Biochemist: This site on the Pseudoalteromonas sigma 54 modulation protein / S30EA ribosomal protein mixes greasy helical side chains with polar and charged ones. How does a 77-residue minibinder satisfy both?

The target: MKLNLRMTGKALGSVAKAKISKMISTQLAKYVTNIRKVKVHIDDVPSKLHGTLTQCSIEVLLPGLPSISVKAKGKNLAQAISRAVSNSETVLTQKLY

The starting binder: SPPPSARLRAFIRENRELLEAMPPLIRILQLILFAEEAARARRGGPESEEEVEERFLRELREELRELRAERRRRRAA

Co-folded model of the target and the binder:
């Protein structure tokens, strides 16, 4: 499994980026063992109610199956990532089981 | 490296049950971010250690507030 994590408009230290990437890979690997690639994109997005939110998009590439793609928003980085991973797990479970 | 502030220790002690009830992924992510950003602050990064800790506590308080609200909603339903 290869994971690419890209952030737009935020700076994250390389150690934290590596630890977060490994944690996402580990979480998704619990449910699917043949993931080819994971693309993670984190960005700041405007919100009418909350000003600026963090958005996390996750795309999971599966050999021989259509990719899954999810988005989640949160008030901070941890919230956005956690929600996006949870959404990915739900969609993977529905699609593969 | 300096010990956790008295404020951080008190917050953890006073909220242990709720902190342990947080979704594990959010808890782990917050710890990773706090540890790395505090280390960057000690190395002369853009934020001070106090600023990193204040943000960490603010974000944890928000998570606990949402958790309390969720528990209250489930009991009312």
């Amino acid at each position: 499994m290869k994971l690419n994590l890209r952030m737009t408009g935020k700076a994250l230290g390389s150690v934290a980026k590596a630890k977060i990437s490994k944690m996402i890979s580990t979480q998704l690997a619990k449910y699917v063992t043949n993931i080819r690639k994971v693309k993670v994109h984190i960005d700041d997005v405007p919100s009418k109610l909350h000003g600026t939110l963090t958005q996390c998009s996750i795309e999971v590439l599966l050999p021989g199956l259509p990719s899954i793609s999810v988005k989640a928003k949160g008030k901070n980085l941890a919230q956005a990532i956690s929600r996006a991973v949870s959404n990915s797990e739900t969609v993977l479970t529905q699609k593969l089981y | 490296s300096p010990p956790p502030s008295a404020r951080l220790r008190a917050f953890i002690r006073e909220n242990r049950e709720l902190l342990e009830a947080m979704p594990p992924l959010i808890r782990i992510l917050q710890l990773i971010l706090f540890a790395e950003e505090a280390a960057r602050a000690r190395r002369g990064g853009p934020e001070s250690e106090e600023e990193v800790e204040e943000r960490f506590l603010r974000e944890l308080r928000e998570e606990l507030r949402e958790l309390r609200a969720e528990r209250r909603r489930r009991r009312a339903a």

Structural biologist: Every structure and binding outcome here is computed, not measured. Initially, binder helix 2 lays L25, L29, I32 and L33 along a patch including target I20, M23, L77 and V85, while helix 3 glutamates face target K75, N76, Q79 and R83. Each mutant is built on, and compared with, the best design so far: the reference.

Biochemist: Is binding worse after L to Y at position 29 and Q to Y at position 30?

Structural biologist: Yes, it is predicted to be far worse. Binder L29 nestles among target I20, M23, A78, I81 and S82, and binder Q30 touches target A78. The mutant has no reliable placement; perhaps the rings are too bulky.

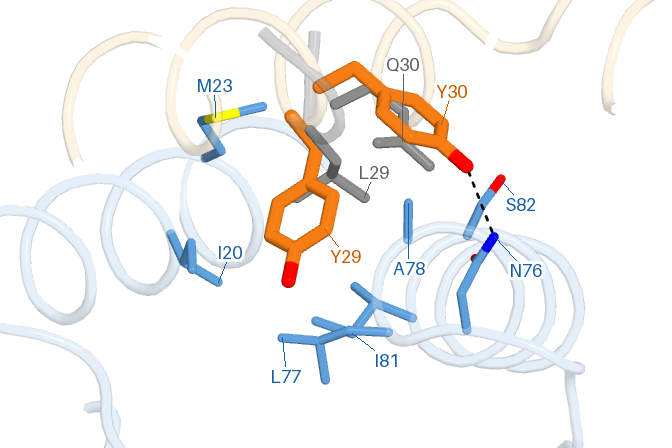
Tyrosines at binder positions 29 and 30 near target I20, M23 and A78, with old side chains gray, new ones orange and target residues blue. Each close-up shows one of several predicted models, with close polar atoms joined by dashes; the text counts only contacts that most of the models share.

Biochemist: What is expected from E to D at positions 59 and 63?

Structural biologist: Likely a severe impairment. Both shortened acids turn to target K75, leaving target N76 and Q79, and binder E66 loses its salt bridge to target R83. That seems a poor exchange.

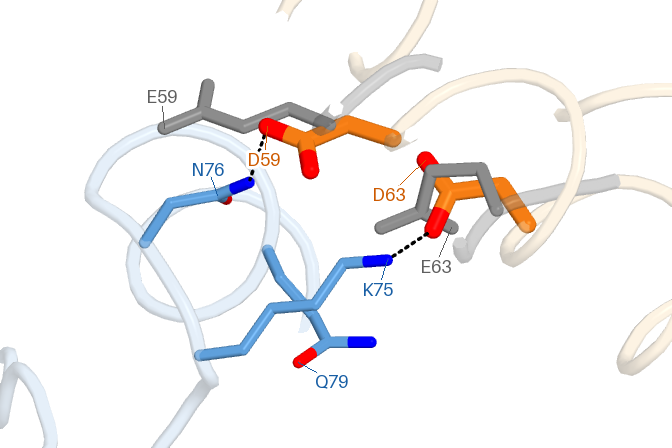
Aspartates at binder positions 59 and 63, with target K75, N76 and Q79.

Biochemist: Which way does binding move with E to D at position 36 and E to N at position 59?

Structural biologist: Upward, in the prediction. Binder D36 still touches target A16 and adds a hydrogen bond to the target's G13 backbone, which may suit its shorter reach. Binder N59 and Q30 both gain hydrogen bonds to target N76. Either swap could be responsible, and both enter the reference.

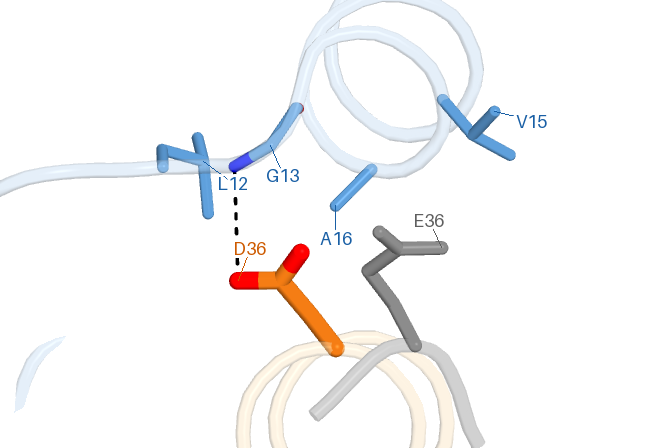
E to D at position 36, beside target G13 and A16.

Biochemist: Are I to M at position 28 and I to V at position 32 tolerated?

Structural biologist: Yes, and predicted affinity even improves. Position 28 still touches target M23, position 32 still meets target A16, K19 and I20, and binder E63 loses its hydrogen bond to target Q79. These contacts don't explain the gain. Both swaps are carried forward.

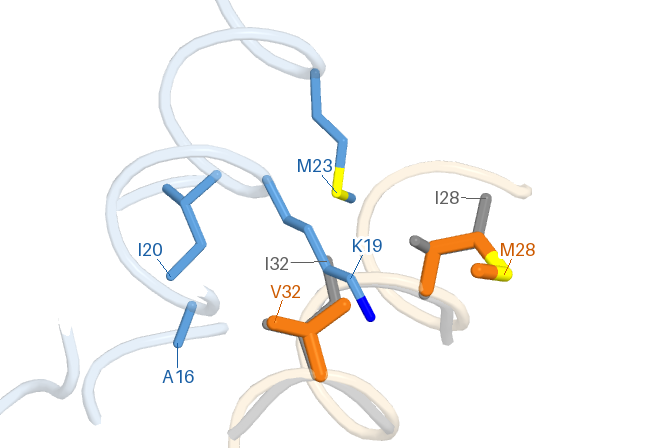
Binder swaps to M28 and V32, against target A16, K19, I20 and M23.

Biochemist: What comes of I to E at position 26 and E to S at position 66?

Structural biologist: A predicted reduction in binding. Binder E26 keeps contact with target A78 and S82, but puts charge where hydrocarbon sat. Binder S66, presumably too short, loses the links to target Q79 and R83. The reference stands.

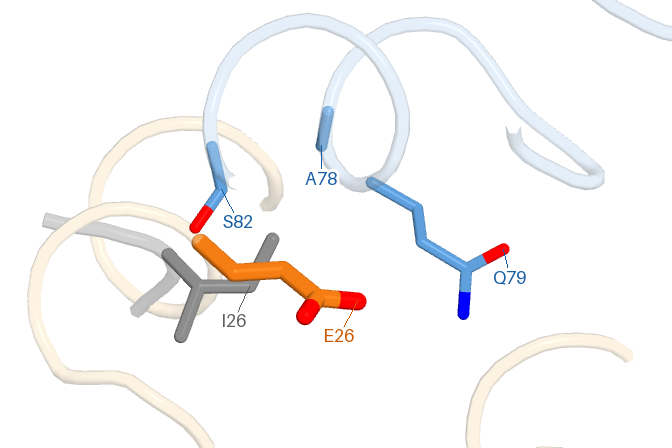
I to E at position 26, near target A78, Q79 and S82.

Biochemist: Does binding suffer with L to R at position 25 and E to A at position 62?

Structural biologist: Yes, greatly, as modelled. Binder R25 gains hydrogen bonds to target Q27 and S86 and a salt bridge to target E89, but leaves target M23. Binder A62 cannot pair with target K75. The new polar contacts apparently fail to cover the losses.

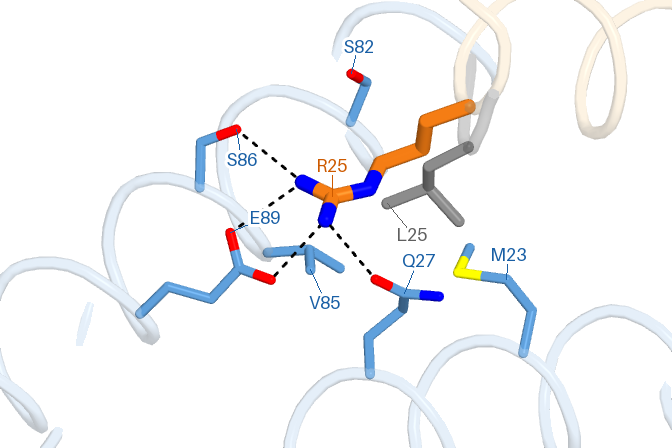
L to R at position 25, among target M23, Q27, S86 and E89.

Biochemist: What should I expect from L to K at position 25 and L to S at position 33?

Structural biologist: Likely much weaker binding, with no convincing bound arrangement. Binder L25 covers target M23 and V85, and binder L33 covers target I20, L77 and A78. Polar replacements probably suit these greasy surfaces poorly.

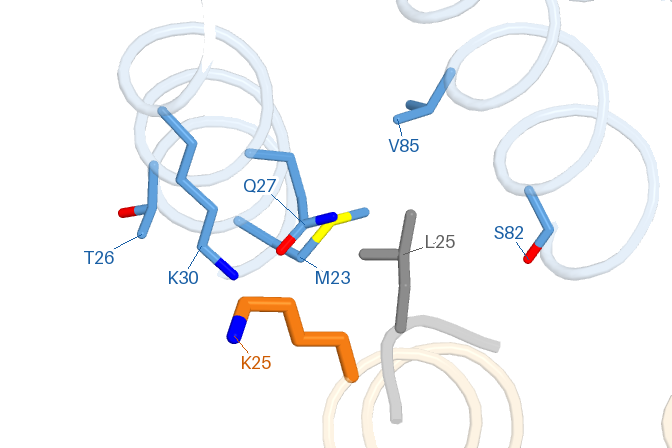
L to K at position 25, near target M23 and V85.

Biochemist: Which direction for D to N at position 36 and E to D at position 63?

Structural biologist: Sharply downward, by prediction. Binder N36 keeps the bond to target G13, and binder D63 bonds to target Q79. Packing shifts along helix 2, with binder L33 trading target I20 for L12, but nothing clearly explains so large a drop.

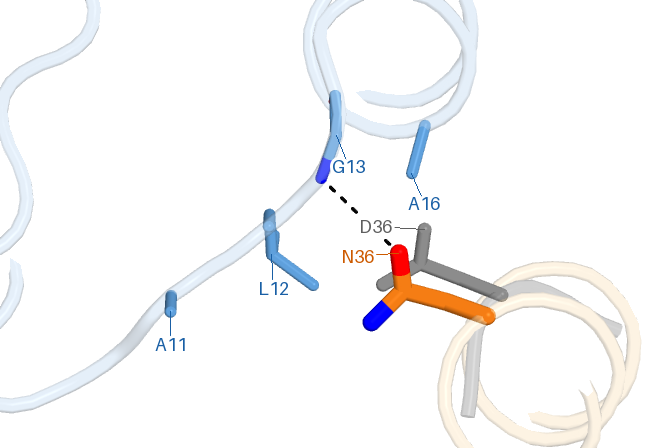
D to N at position 36, beside target L12, G13 and A16.

Biochemist: Does affinity survive Q to S at position 30 and R to L at position 40?

Structural biologist: Yes, computed affinity is about unchanged, so the reference stays. Binder positions 30 and 59 lose their hydrogen bonds to target N76, and position 40 leaves target A11. Those contacts may be dispensable, or offset by new helix 3 links to target K75 and Q79.

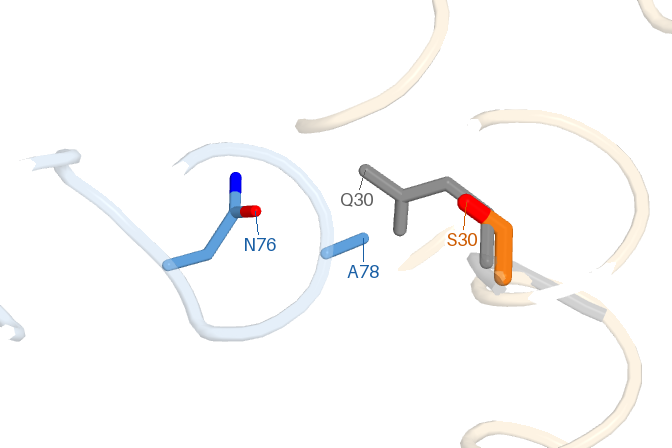
Q to S at position 30, with target N76 and A78.

Biochemist: What's the outcome of L to M at position 33 and N to L at position 59?

Structural biologist: A large predicted reduction. Binder M33 keeps target L77 and reaches L12, but gives up I20 and A78. Binder L59 has no amide to bond with target N76. Either loss could matter.

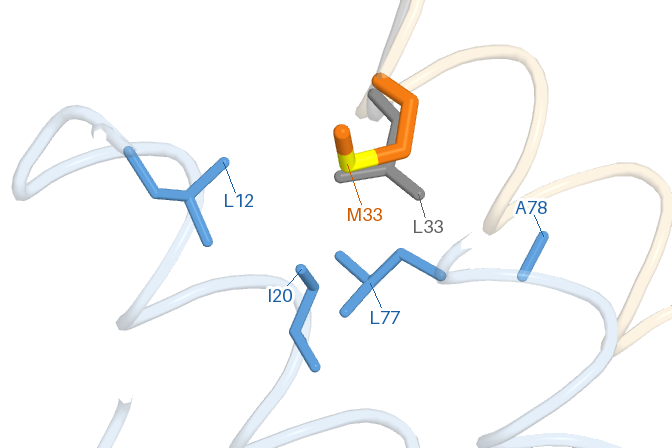
L to M at position 33, among target L12, I20, L77 and A78.

Biochemist: Is the binder worse after I to V at position 26 and E to D at position 63?

Structural biologist: Yes, it is expected to bind worse. Binder I26 rests on target A78 and S82, whereas valine only grazes S82. Binder D63 merely brushes target K75, and the bonds to target N76 vanish. Shortening may loosen the fit.

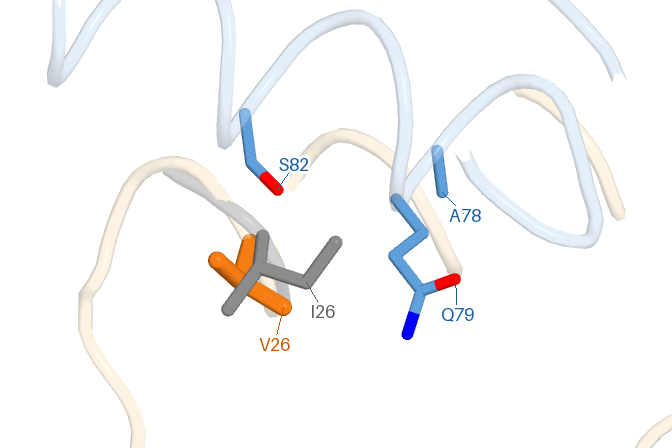
I to V at position 26, near target A78 and S82.

Biochemist: What's the forecast for L to P at position 25 and I to Q at position 26?

Structural biologist: Likely impaired. Binder P25 touches target Q27 instead of M23 and V85, and binder Q26 hardly reaches target S82. Lost hydrophobic coverage is a plausible cause.

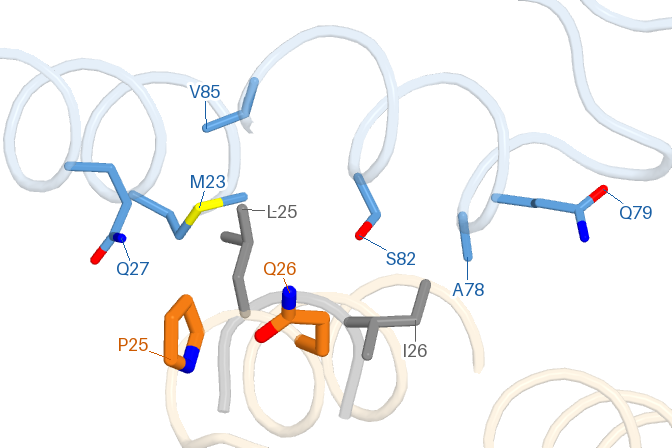
Binder swaps to P25 and Q26, with target M23, Q27, S82 and V85.

Biochemist: Where does binding go with V to Y at position 32 and E to N at position 66?

Structural biologist: Steeply downward in the model, which finds no dependable pose. Tyrosine may crowd target A16, K19 and I20, where valine fits, and neutral asparagine cannot form a salt bridge with target R83.

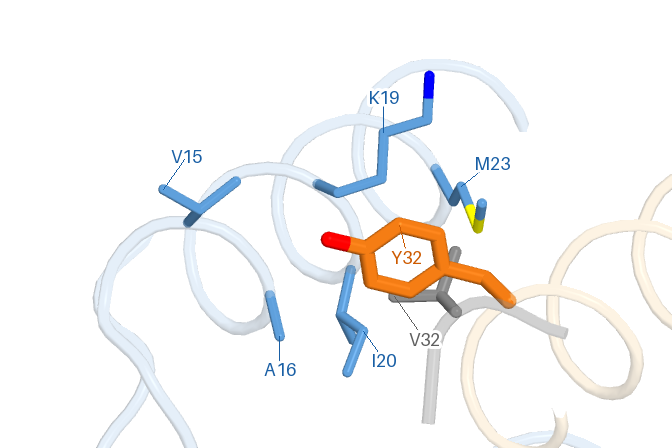
V to Y at position 32, beside target A16, K19 and I20.

Biochemist: Are L to K at position 33 and E to K at position 66 tolerated?

Structural biologist: No, much predicted affinity is lost, and the docking is uncertain. In the reference geometry, one lysine would face the target's nonpolar I20 and L77, the other its positive R83. Both look unfavorable.

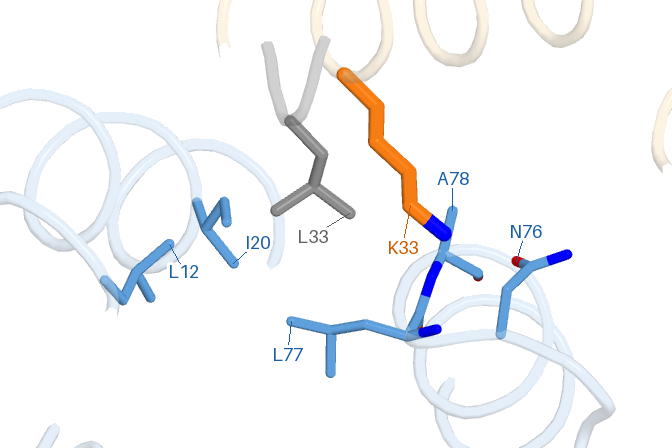
L to K at position 33, laid onto the reference pose near target I20 and L77.

Biochemist: What follows from L to A at position 29 and R to A at position 65?

Structural biologist: A reduction in modelled binding. Binder A29 retains target A78 but loses I20, M23, I81 and S82. Position 65 has no stable target contact either way, so I suspect the vacated space at 29, though that swap isn't isolated.

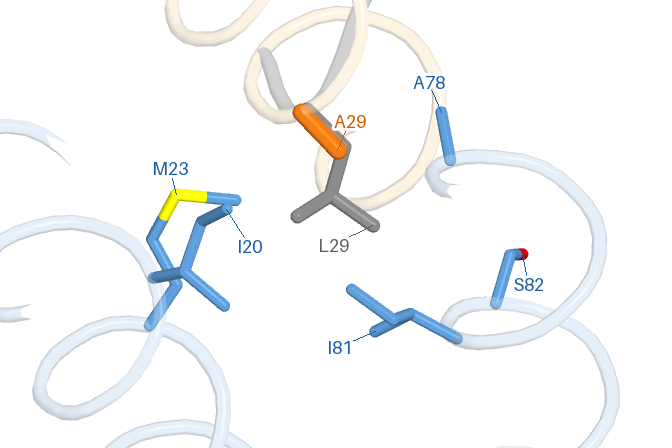
L to A at position 29, facing target I20, M23, A78 and I81.

Biochemist: Is binding poorer with V to D at position 32 and E to L at position 63?

Structural biologist: Yes, far poorer by prediction, with no trustworthy complex. Binder E63 only skims target Q79, while binder V32 lies against target A16, K19 and I20. Stripping water from a carboxylate there is probably costly, despite the nearby lysine.

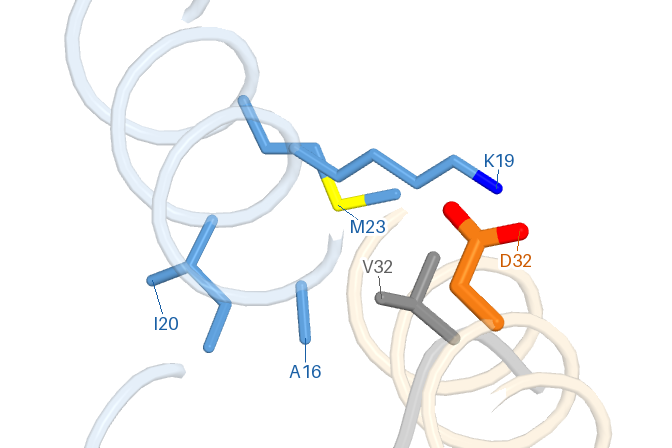
V to D at position 32, near target A16, K19 and I20.

Biochemist: How should L to F at position 29 and D to H at position 36 fare?

Structural biologist: Likely much worse, and no clear binding mode emerges. Phenylalanine may overfill leucine's space, as suspected for tyrosine, while histidine could disturb the backbone bond to target G13.

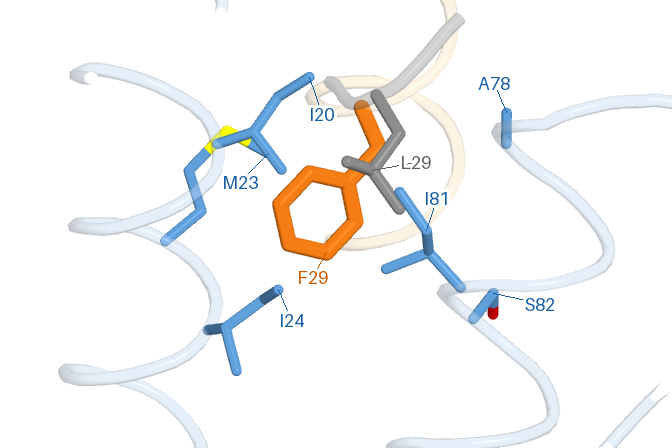
L to F at position 29, laid onto the reference pose among target I20, M23 and I81.

Biochemist: Which way for L to A at position 29 and Q to F at position 30?

Structural biologist: Far downward, as computed. Binder A29 again touches only target A78. Binder F30 lies against target N76 and A78, but cannot hydrogen bond as glutamine does. The ring apparently doesn't replace the missing leucine.

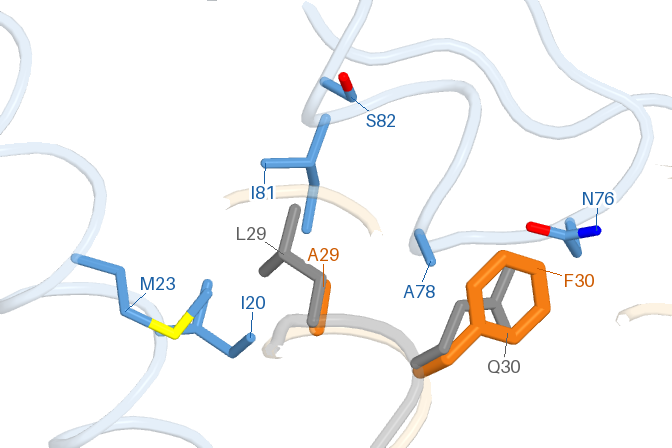
Binder swaps to A29 and F30, with target I20, M23, N76 and A78.

Biochemist: Which design is best overall?

Structural biologist: The one carrying I to M at position 28, I to V at position 32, E to D at position 36 and E to N at position 59. It is predicted to bind far better than the start, with a confidently modelled interface.

Its sequence: SPPPSARLRAFIRENRELLEAMPPLIRMLQLVLFADEAARARRGGPESEEEVEERFLRNLREELRELRAERRRRRAA

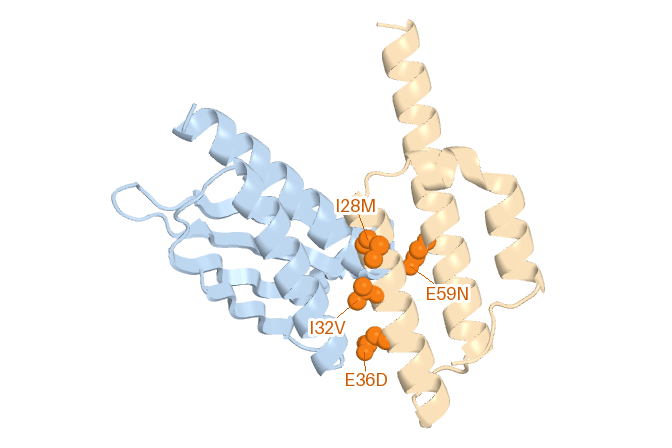
The final complex, target pale blue and binder pale orange, with side chains that differ from the start as orange spheres.

Biochemist: So what does this target want?

Structural biologist: The swaps come in pairs, so individual preferences are inferences. The predictions favor an aliphatic face on binder helix 2: L29 at the center, with L25, I26, V32 and L33 around it and M28 alongside, covering target I20, M23, L77, A78, I81 and V85. At the edges, they favor a short acid at 36 for the target's G13 backbone, an amide at 59 for target N76, and glutamates at 62 and 66 for target K75 and R83. Binder positions 30 and 40 allow some latitude.

They disfavor aromatic rings at 29 or 32, alanine at 29, polar or charged replacements on the aliphatic face, and removal of the acids at 62 or 66. Every mutant with aspartate at 63 also falls behind. Extra hydrogen bonds seem a poor bargain when they cost hydrophobic fit.